# A nanobody interface on a bacterial DUF5678 protein

A phenylalanine near the N terminus marked the binding site on this bacterial DUF5678 domain-containing protein. It projected from a helix, and the starting nanobody surrounded it with CDR1, CDR2 and framework side chains. All structures and binding effects described here were predictions from computer-built interfaces, not measurements.

Target sequence: MNKQELFEKNLVLTTEFSRYVLEHPEVAKRIPKDAVVVILPEYDQELAEENLKIAKARREKDQPLVLVKVEKLAPVRKSRLVRPKVEIASV

Starting nanobody: QVKLQESGGGLVQPGESLTLSCAVSVRVSNLIAIGWYRQAPGKQREMVASILLNGMEFYLDSVKGRFTVSRDNTKNTVKLQMNSLKPEDTAIYYCNAYYLPRGELREYWGQGTQVTVSS

In silico complex, binder last:
Amino acid sequence: MNKQELFEKNLVLTTEFSRYVLEHPEVAKRIPKDAVVVILPEYDQELAEENLKIAKARREKDQPLVLVKVEKLAPVRKSRLVRPKVEIASV
Amino acid sequence: QVKLQESGGGLVQPGESLTLSCAVSVRVSNLIAIGWYRQAPGKQREMVASILLNGMEFYLDSVKGRFTVSRDNTKNTVKLQMNSLKPEDTAIYYCNAYYLPRGELREYWGQGTQVTVSS
Repeated sequence: MNKQELFEKNLVLTTEFSRYVLEHPEVAKRIPKDAVVVILPEYDQELAEENLKIAKARREKDQPLVLVKVEKLAPVRKSRLVRPKVEIASV
Repeated sequence: QVKLQESGGGLVQPGESLTLSCAVSVRVSNLIAIGWYRQAPGKQREMVASILLNGMEFYLDSVKGRFTVSRDNTKNTVKLQMNSLKPEDTAIYYCNAYYLPRGELREYWGQGTQVTVSS
């Protein structure tokens, strides 16, 4: 996996975690201000191992390490419309 | 709307250093990601160095160990320290950022700054 692909996959994870925290403020309270936060996708073992390796290499002495274990991603939401009716109006 | 303004480009000799800076119109700490891409004439734009909100840094293999990306929350800037510059580093360097203002991920680009390393 090249470095750009690694970045792009982690951009998705970071984006989705940020969305999750916005909706679940109690999670934000559990994260120390100076923590190294690492997201570990259980569905992608190679990515999870690489993310953990990078996080451990970046972690400074006494810096908290927060693990965010992700079992799966929900499908990308395309539309919020529920059963819309689409009709062509007679002129 | 996020505005990104690069500075610090120029003409240097091989082995010299440059520091690129990107001024950001929103708090740097609120960006999902910020970093640097480059494009040489006739080449595809490539990621040089990027940093995610959680602090993870990603580097192009050919610049790792020579370039360092960093955020400066006090000056609200992102910097690229480029050491041991080589002619192959010659390119237009672009600041790039990802921002999630209302749950919709948005990508922004600066106008670019030229870096030329004499051959």

Numbering ran sequentially along each chain, not by an antibody scheme. The phenylalanine was target F7. CDR3 lay farther along its helix, near target T15 and R19, while CDR2 reached across to target V37 and R58. Each trial edited the nanobody and was compared with the reference, the best design up to that point.

## CDR2 and CDR3 along the N-terminal helix

In trial 1, S50N/L52P was predicted to diminish binding sharply. Both CDR2 residues had rested against target F7, and L52 also covered target N10 and L11. The variant could not be placed reliably. Proline has less reach than leucine and lacks a backbone NH, so it may have disturbed both the packing and the CDR2 backbone.

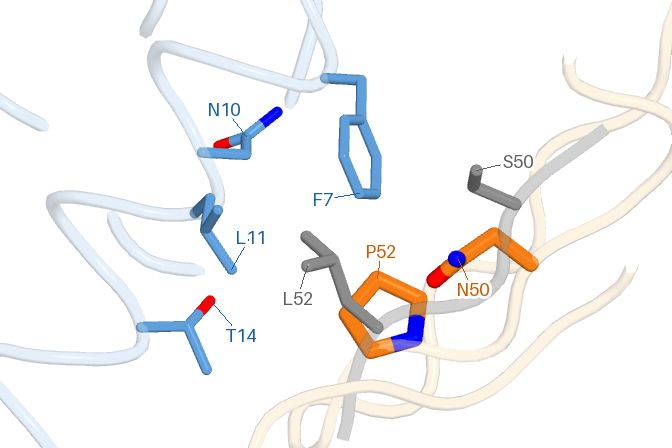
L52P and S50N beside target F7, N10, L11 and T14, with old side chains gray, new ones orange and target residues blue. Only one of the repeated predictions is pictured each time, with dashes for its possible hydrogen bonds; the text goes by what most predictions agree on, which may be fewer bonds.

Trial 2, L53Y/Y59L/G103D, reduced predicted binding. In CDR2, Y53 lay against target T14, which leucine had only grazed, and position 59 stayed marginal. In CDR3, D103 kept the backbone hydrogen bond to target R19. However, binder I32 lost target T14 and binder D61 lost its salt bridge with target K3, which may have outweighed the new packing.

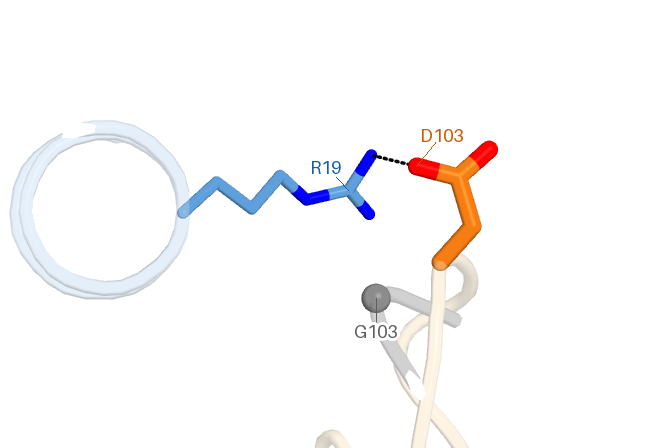
G103D beside target R19.

The trial 3 variant, N54S/L100I/L105S, was far less likely to bind, by the model. Binder N54 had hydrogen-bonded to the backbone of target V37, while the CDR3 leucines had covered target T15 and, for L100, S18 and R19. No dependable pose emerged. Shortening or reshaping these side chains together plausibly weakened both loops' hold.

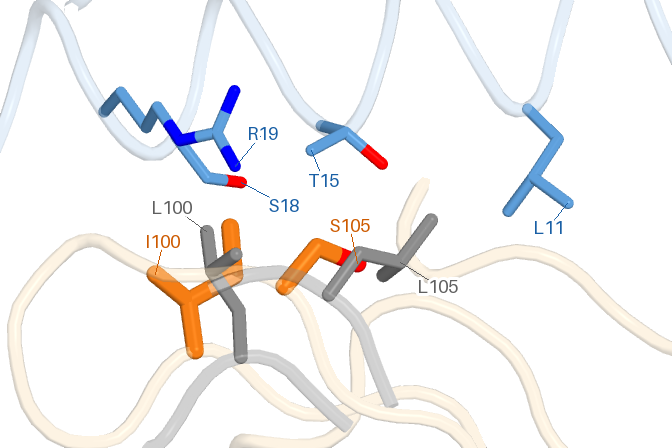
L100I and L105S near target L11, T15, S18 and R19.

In trial 4, F58I/G103K was predicted to boost binding and became the reference. In CDR2, I58 kept the phenylalanine's contacts with target L6 and F7, exchanging N10 for K3. K103 made the same backbone bond to target R19 as glycine had. Binder M56 also gained target L6, and binder L105 gained target L11. The smaller isoleucine may have let the nanobody settle against the helix, though neither edit was tested alone.

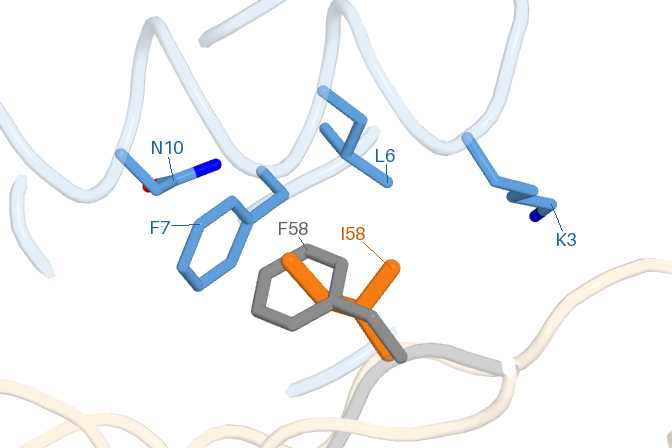
F58I among target K3, L6, F7 and N10.

Trial 5, M56V/Y59E, was predicted to bind much more weakly. Binder M56 had stretched from target L6 and N10 to target I54 on another helix. Valine kept the nearer contacts but lost I54, and E59 lost the tyrosine's light touch on target K3. Binder N54 also traded its hydrogen bond to target V37 for one to N10. A long, flexible side chain seemed necessary to span the helices.

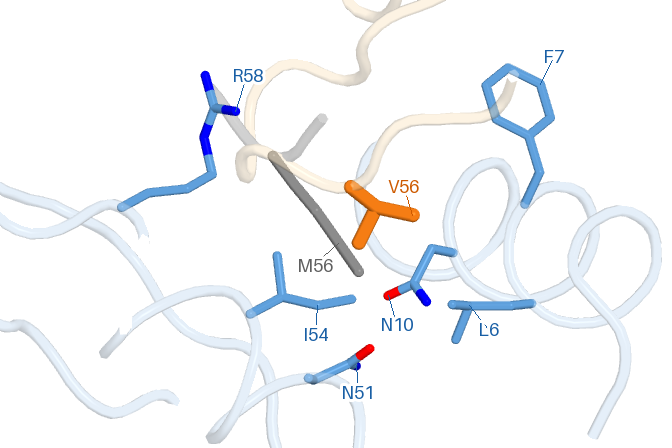
M56V with target L6, N10, N51, I54 and R58.

With L53M/Y99D/K103G in trial 6, predicted binding improved, and these edits were carried forward alongside I58. M53 brushed target T14 and S18 as leucine had, CDR3 position 99 still made no lasting contact, and the restored G103 kept the backbone bond to target R19. The contacts did not explain the gain.

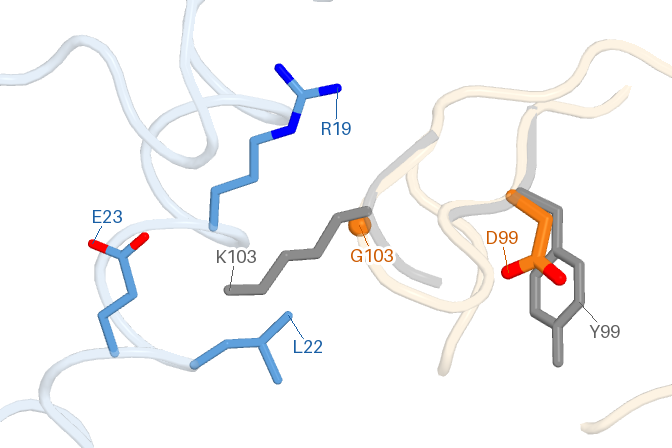
K103G and Y99D near target R19, L22 and E23.

## CDR1 and CDR3 around target T14 and T15

In trial 7, I32W/L100Q greatly reduced predicted binding. I32 of CDR1 had sat against target T14 and T15, and binder L100 against target T15, S18 and R19. The model found no convincing arrangement for the variant. Tryptophan may have been too bulky for the space, and glutamine put a polar amide where a nonpolar side chain had fitted.

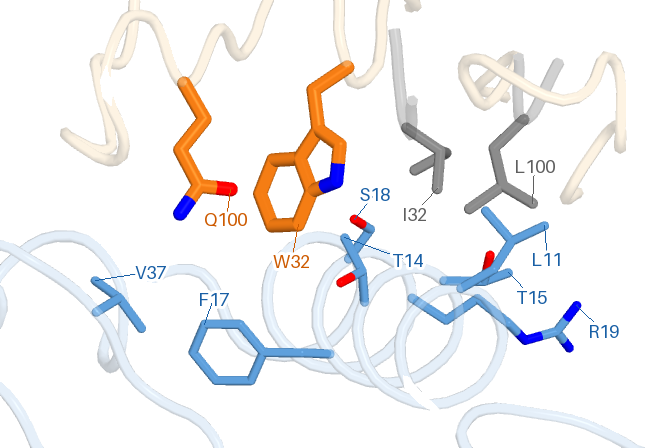
I32W and L100Q near target T14, T15, S18 and R19.

Trial 8, I32T/L100I/E104M, was also predicted to diminish binding strongly. T32 touched target L11 and T15 but left T14. I100 only skimmed target T15 and R19, and M104 lost the glutamate's faint contact with R19. Isoleucine branches closer to the backbone than leucine, so position 100 may have depended on shape as well as hydrophobicity.

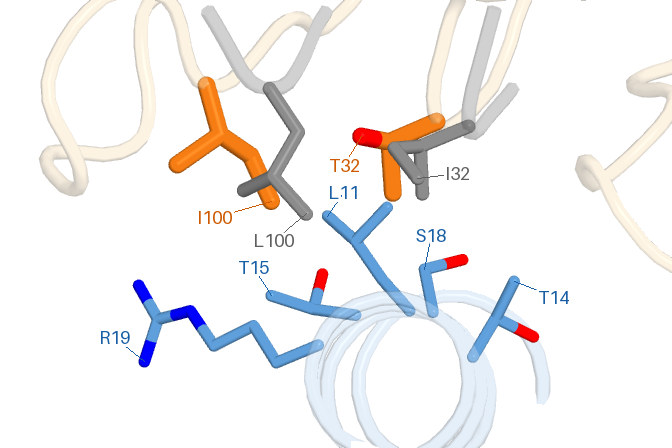
I32T and L100I with target L11, T14, T15, S18 and R19.

## The CDR2 tip and the CDR3 flank

In trial 9, I34V/N54L was predicted to bind more tightly and became the reference. CDR1 position 34 made no sustained target contact with either residue. At the CDR2 tip, L54 gave up the asparagine's hydrogen bond to the backbone of target V37 and nestled among target F17, V37 and I39, keeping its own backbone bond to target R58. Covering this hydrophobic patch between helix and strand probably repaid the lost bond, although V34 might also have contributed.

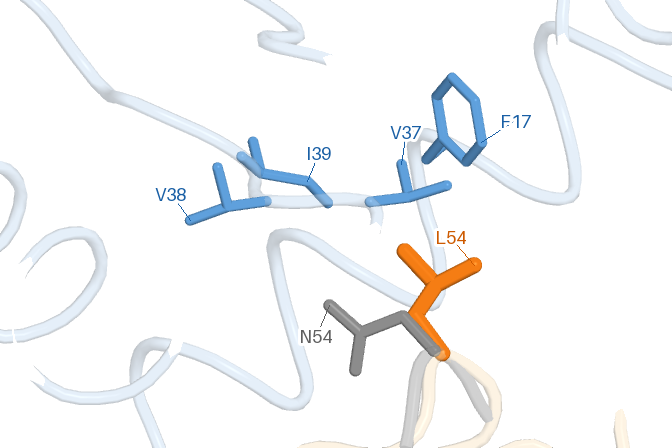
N54L beside target F17, V37, V38 and I39.

Trial 10, L54M/Y59D, was less likely to bind, by the model. M54 retained the leucine's contacts and added target T14. D59, like tyrosine, hardly reached target K3, while binder D61 stopped packing against that lysine. Methionine's greater flexibility or the added charge near D61 could have been the cost, but the contacts did not settle it.

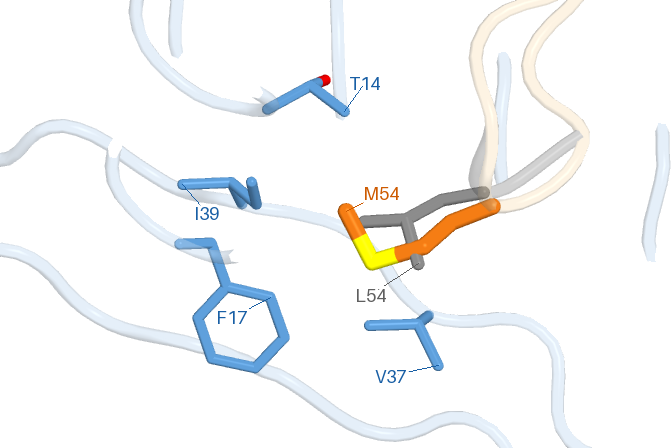
L54M with target T14, F17, V37 and I39.

In trial 11, G103D/L105R reduced predicted binding. The backbone bond from position 103 to target R19 persisted, and R105 still lay against target L11. Unchanged contacts left the cause unclear. Aspartate formed no salt bridge with R19, and a charged arginine may have been a poorer partner for L11 than leucine.

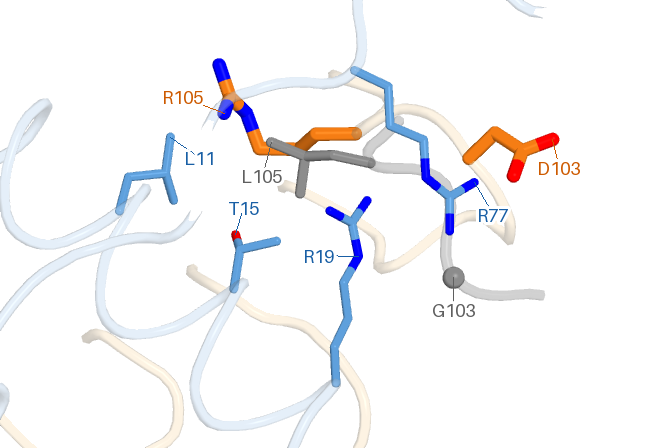
L105R and G103D with target L11, T15, R19 and R77.

Trial 12, L54W/G55N/G103Y, was predicted to bind far more weakly. W54 touched target F17, I31 and V37 but lost I39. Positions 54 and 55 both lost their backbone bonds to target R58, with N55 bonding to the backbone of target A35 instead. Y103 added packing against target R19, L22 and E23, and binder E57 formed a salt bridge with R58. These gains apparently could not offset a displaced CDR2 tip.

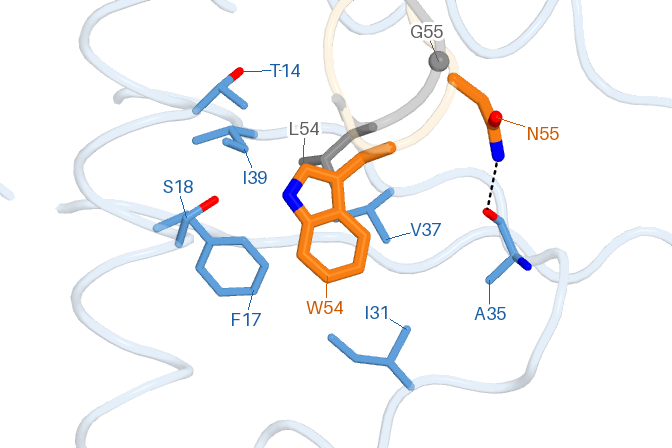
L54W and G55N near target F17, I31, A35, V37 and I39.

In trial 13, S50N/G55Q was predicted to diminish binding. N50 stayed against target F7, so asparagine there did not always prevent a defined pose. Q55 made no stable target contact, and the backbone bonds from positions 54 and 55 to target R58 disappeared. Both replacements of G55 had now coincided with this loss, suggesting that the turn relied on glycine's conformational freedom.

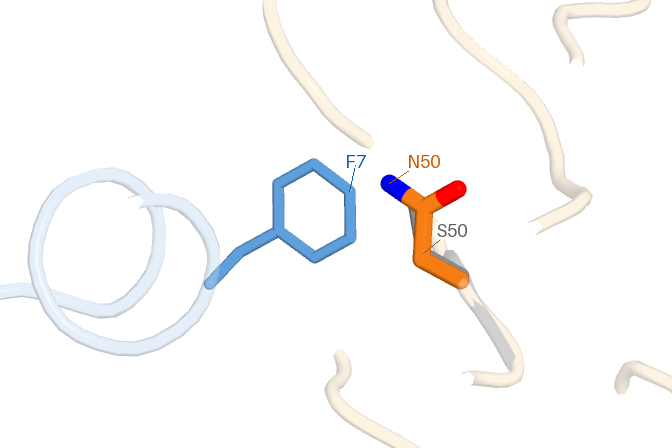
S50N beside target F7.

With I32N/L105F in trial 14, predicted binding fell. N32 replaced packing against target T14 with a hydrogen bond to T15. F105 spread from target L11 to V12 and T15, and framework Y37 gained a hydrogen bond to target Q4. Meanwhile binder L54 lost target V37 and binder M56 lost target N51, so the new helix contacts seemed to come at the expense of CDR2.

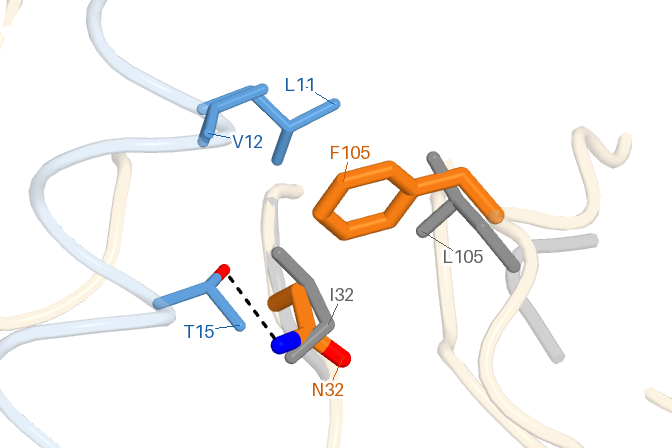
L105F and I32N with target L11, V12 and T15, the old binder superimposed on the new pose.

The trial 15 variant, L54V/I58V/L105Y, was much less likely to bind, by the model. V54 kept target V37 and the backbone bond to target R58 but no longer reached F17 or I39. V58 preserved the isoleucine's contacts, whereas Y105 only glanced off target L11 and T15. Lost hydrophobic packing at positions 54 and 105 was the likeliest explanation.

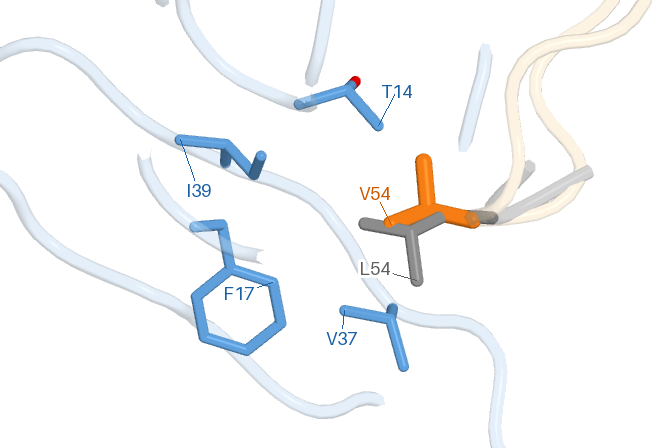
L54V with target T14, F17, V37 and I39.

In trial 16, L54N/M56S was predicted to diminish binding severely. Binder L54 had covered the patch at target F17, and binder M56 had linked target N10 with N51 and I54. With shorter polar residues at both positions, the pose was uncertain, consistent with CDR2 losing its main nonpolar anchors.

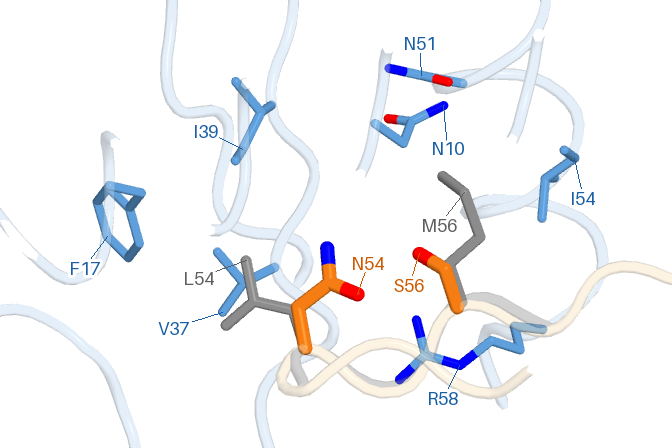
L54N and M56S near target N10, F17, V37, I39, N51 and I54, the variant superimposed on the earlier design's pose.

## The hydrophobic faces at target F7, L11 and F17

Trial 17, L54G/Y98R/L105I, reduced predicted binding by a wide margin. G54 left the hydrophobic patch nearly bare and lost the backbone bond to target R58. In CDR3, R98 kept target L11 but lost the tyrosine's contact with F7, and I105 moved from L11 to T15. Binder A33 also lost F7. A new salt bridge between binder E57 and target R58 apparently did not make up for this packing.

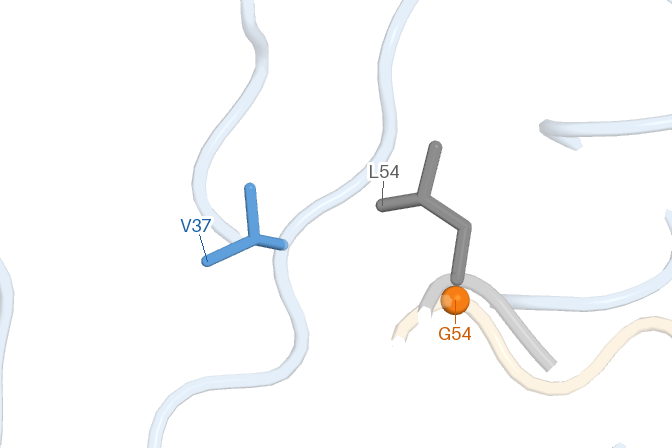
L54G beside target V37, the old binder superimposed on the new pose.

In trial 18, A33F/Y98F was predicted to bind far more weakly. A33 of CDR1 and Y98 had both adjoined target F7, with Y98 also meeting target L11. The variant had no well-defined pose. Y98F removed only a hydroxyl, whereas A33F added a ring where a methyl group already reached the target, so crowding was the more plausible cause.

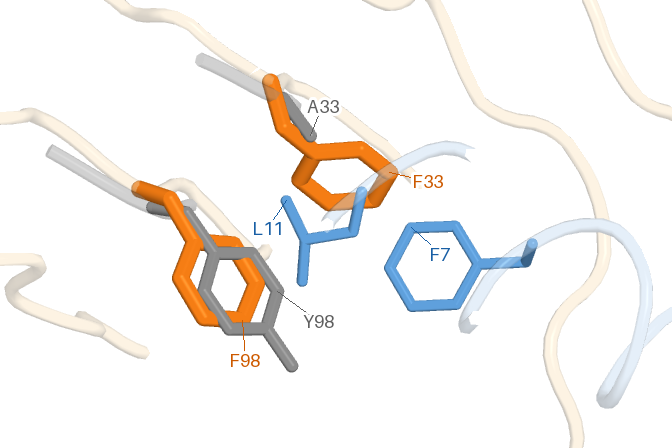
A33F and Y98F beside target F7 and L11.

With N30D/L54N in trial 19, predicted binding was reduced. CDR1 position 30 had no persistent target contact before or after. N54 regained the hydrogen bond to the backbone of target V37 and kept its backbone bond to target R58, but gave up packing against F17, V37 and I39. Binder L52 also lost target L11. This near-reversal of trial 9 supported the inference that nonpolar packing suited position 54 better than the polar bond.

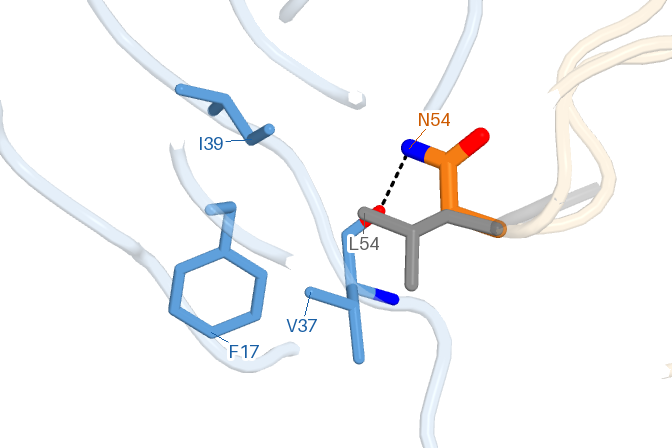
L54N with target F17, V37 and I39.

## The complete interface

The best design was that of trial 9, which differed from the start by I34V/L53M/N54L/F58I/Y99D. It was predicted to bind much more tightly than the starting nanobody, and its interface was modelled with confidence.

Final nanobody: QVKLQESGGGLVQPGESLTLSCAVSVRVSNLIAVGWYRQAPGKQREMVASILMLGMEIYLDSVKGRFTVSRDNTKNTVKLQMNSLKPEDTAIYYCNAYDLPRGELREYWGQGTQVTVSS

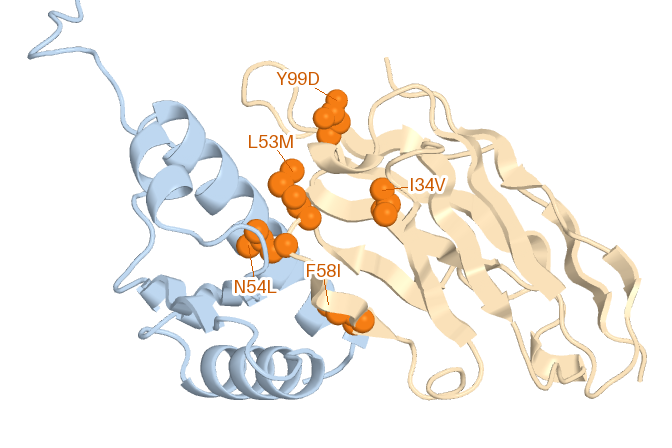
The whole final complex, with the target pale blue, the binder pale orange and side chains that differ from the start as orange spheres.

The predictions favored a close, largely nonpolar fit to the N-terminal helix, although combined edits left individual preferences as inferences. Target F7 was best enclosed by small residues at binder positions 33 and 50, together with M47, L52, I58 and Y98. Farther along, medium aliphatic side chains suited binder positions 32, 100 and 105, against target L11, T14, T15 and R19.

In CDR2, the model favored leucine at 54 to cover target F17, V37 and I39, glycine at 55 to preserve the backbone bonds to target R58, and a long methionine at 56 to reach target N51 and I54. At the edges, binder D61 paired with target K3, and position 103 bonded to target R19 through its backbone, with no side chain needed.

The predictions argued against bulky rings at binder positions 32, 33 and 54, proline at 52, and short or polar replacements at 54, 56, 100 and 105. Extra contacts at the rim were not favored when they came with a looser hold at the CDR2 tip.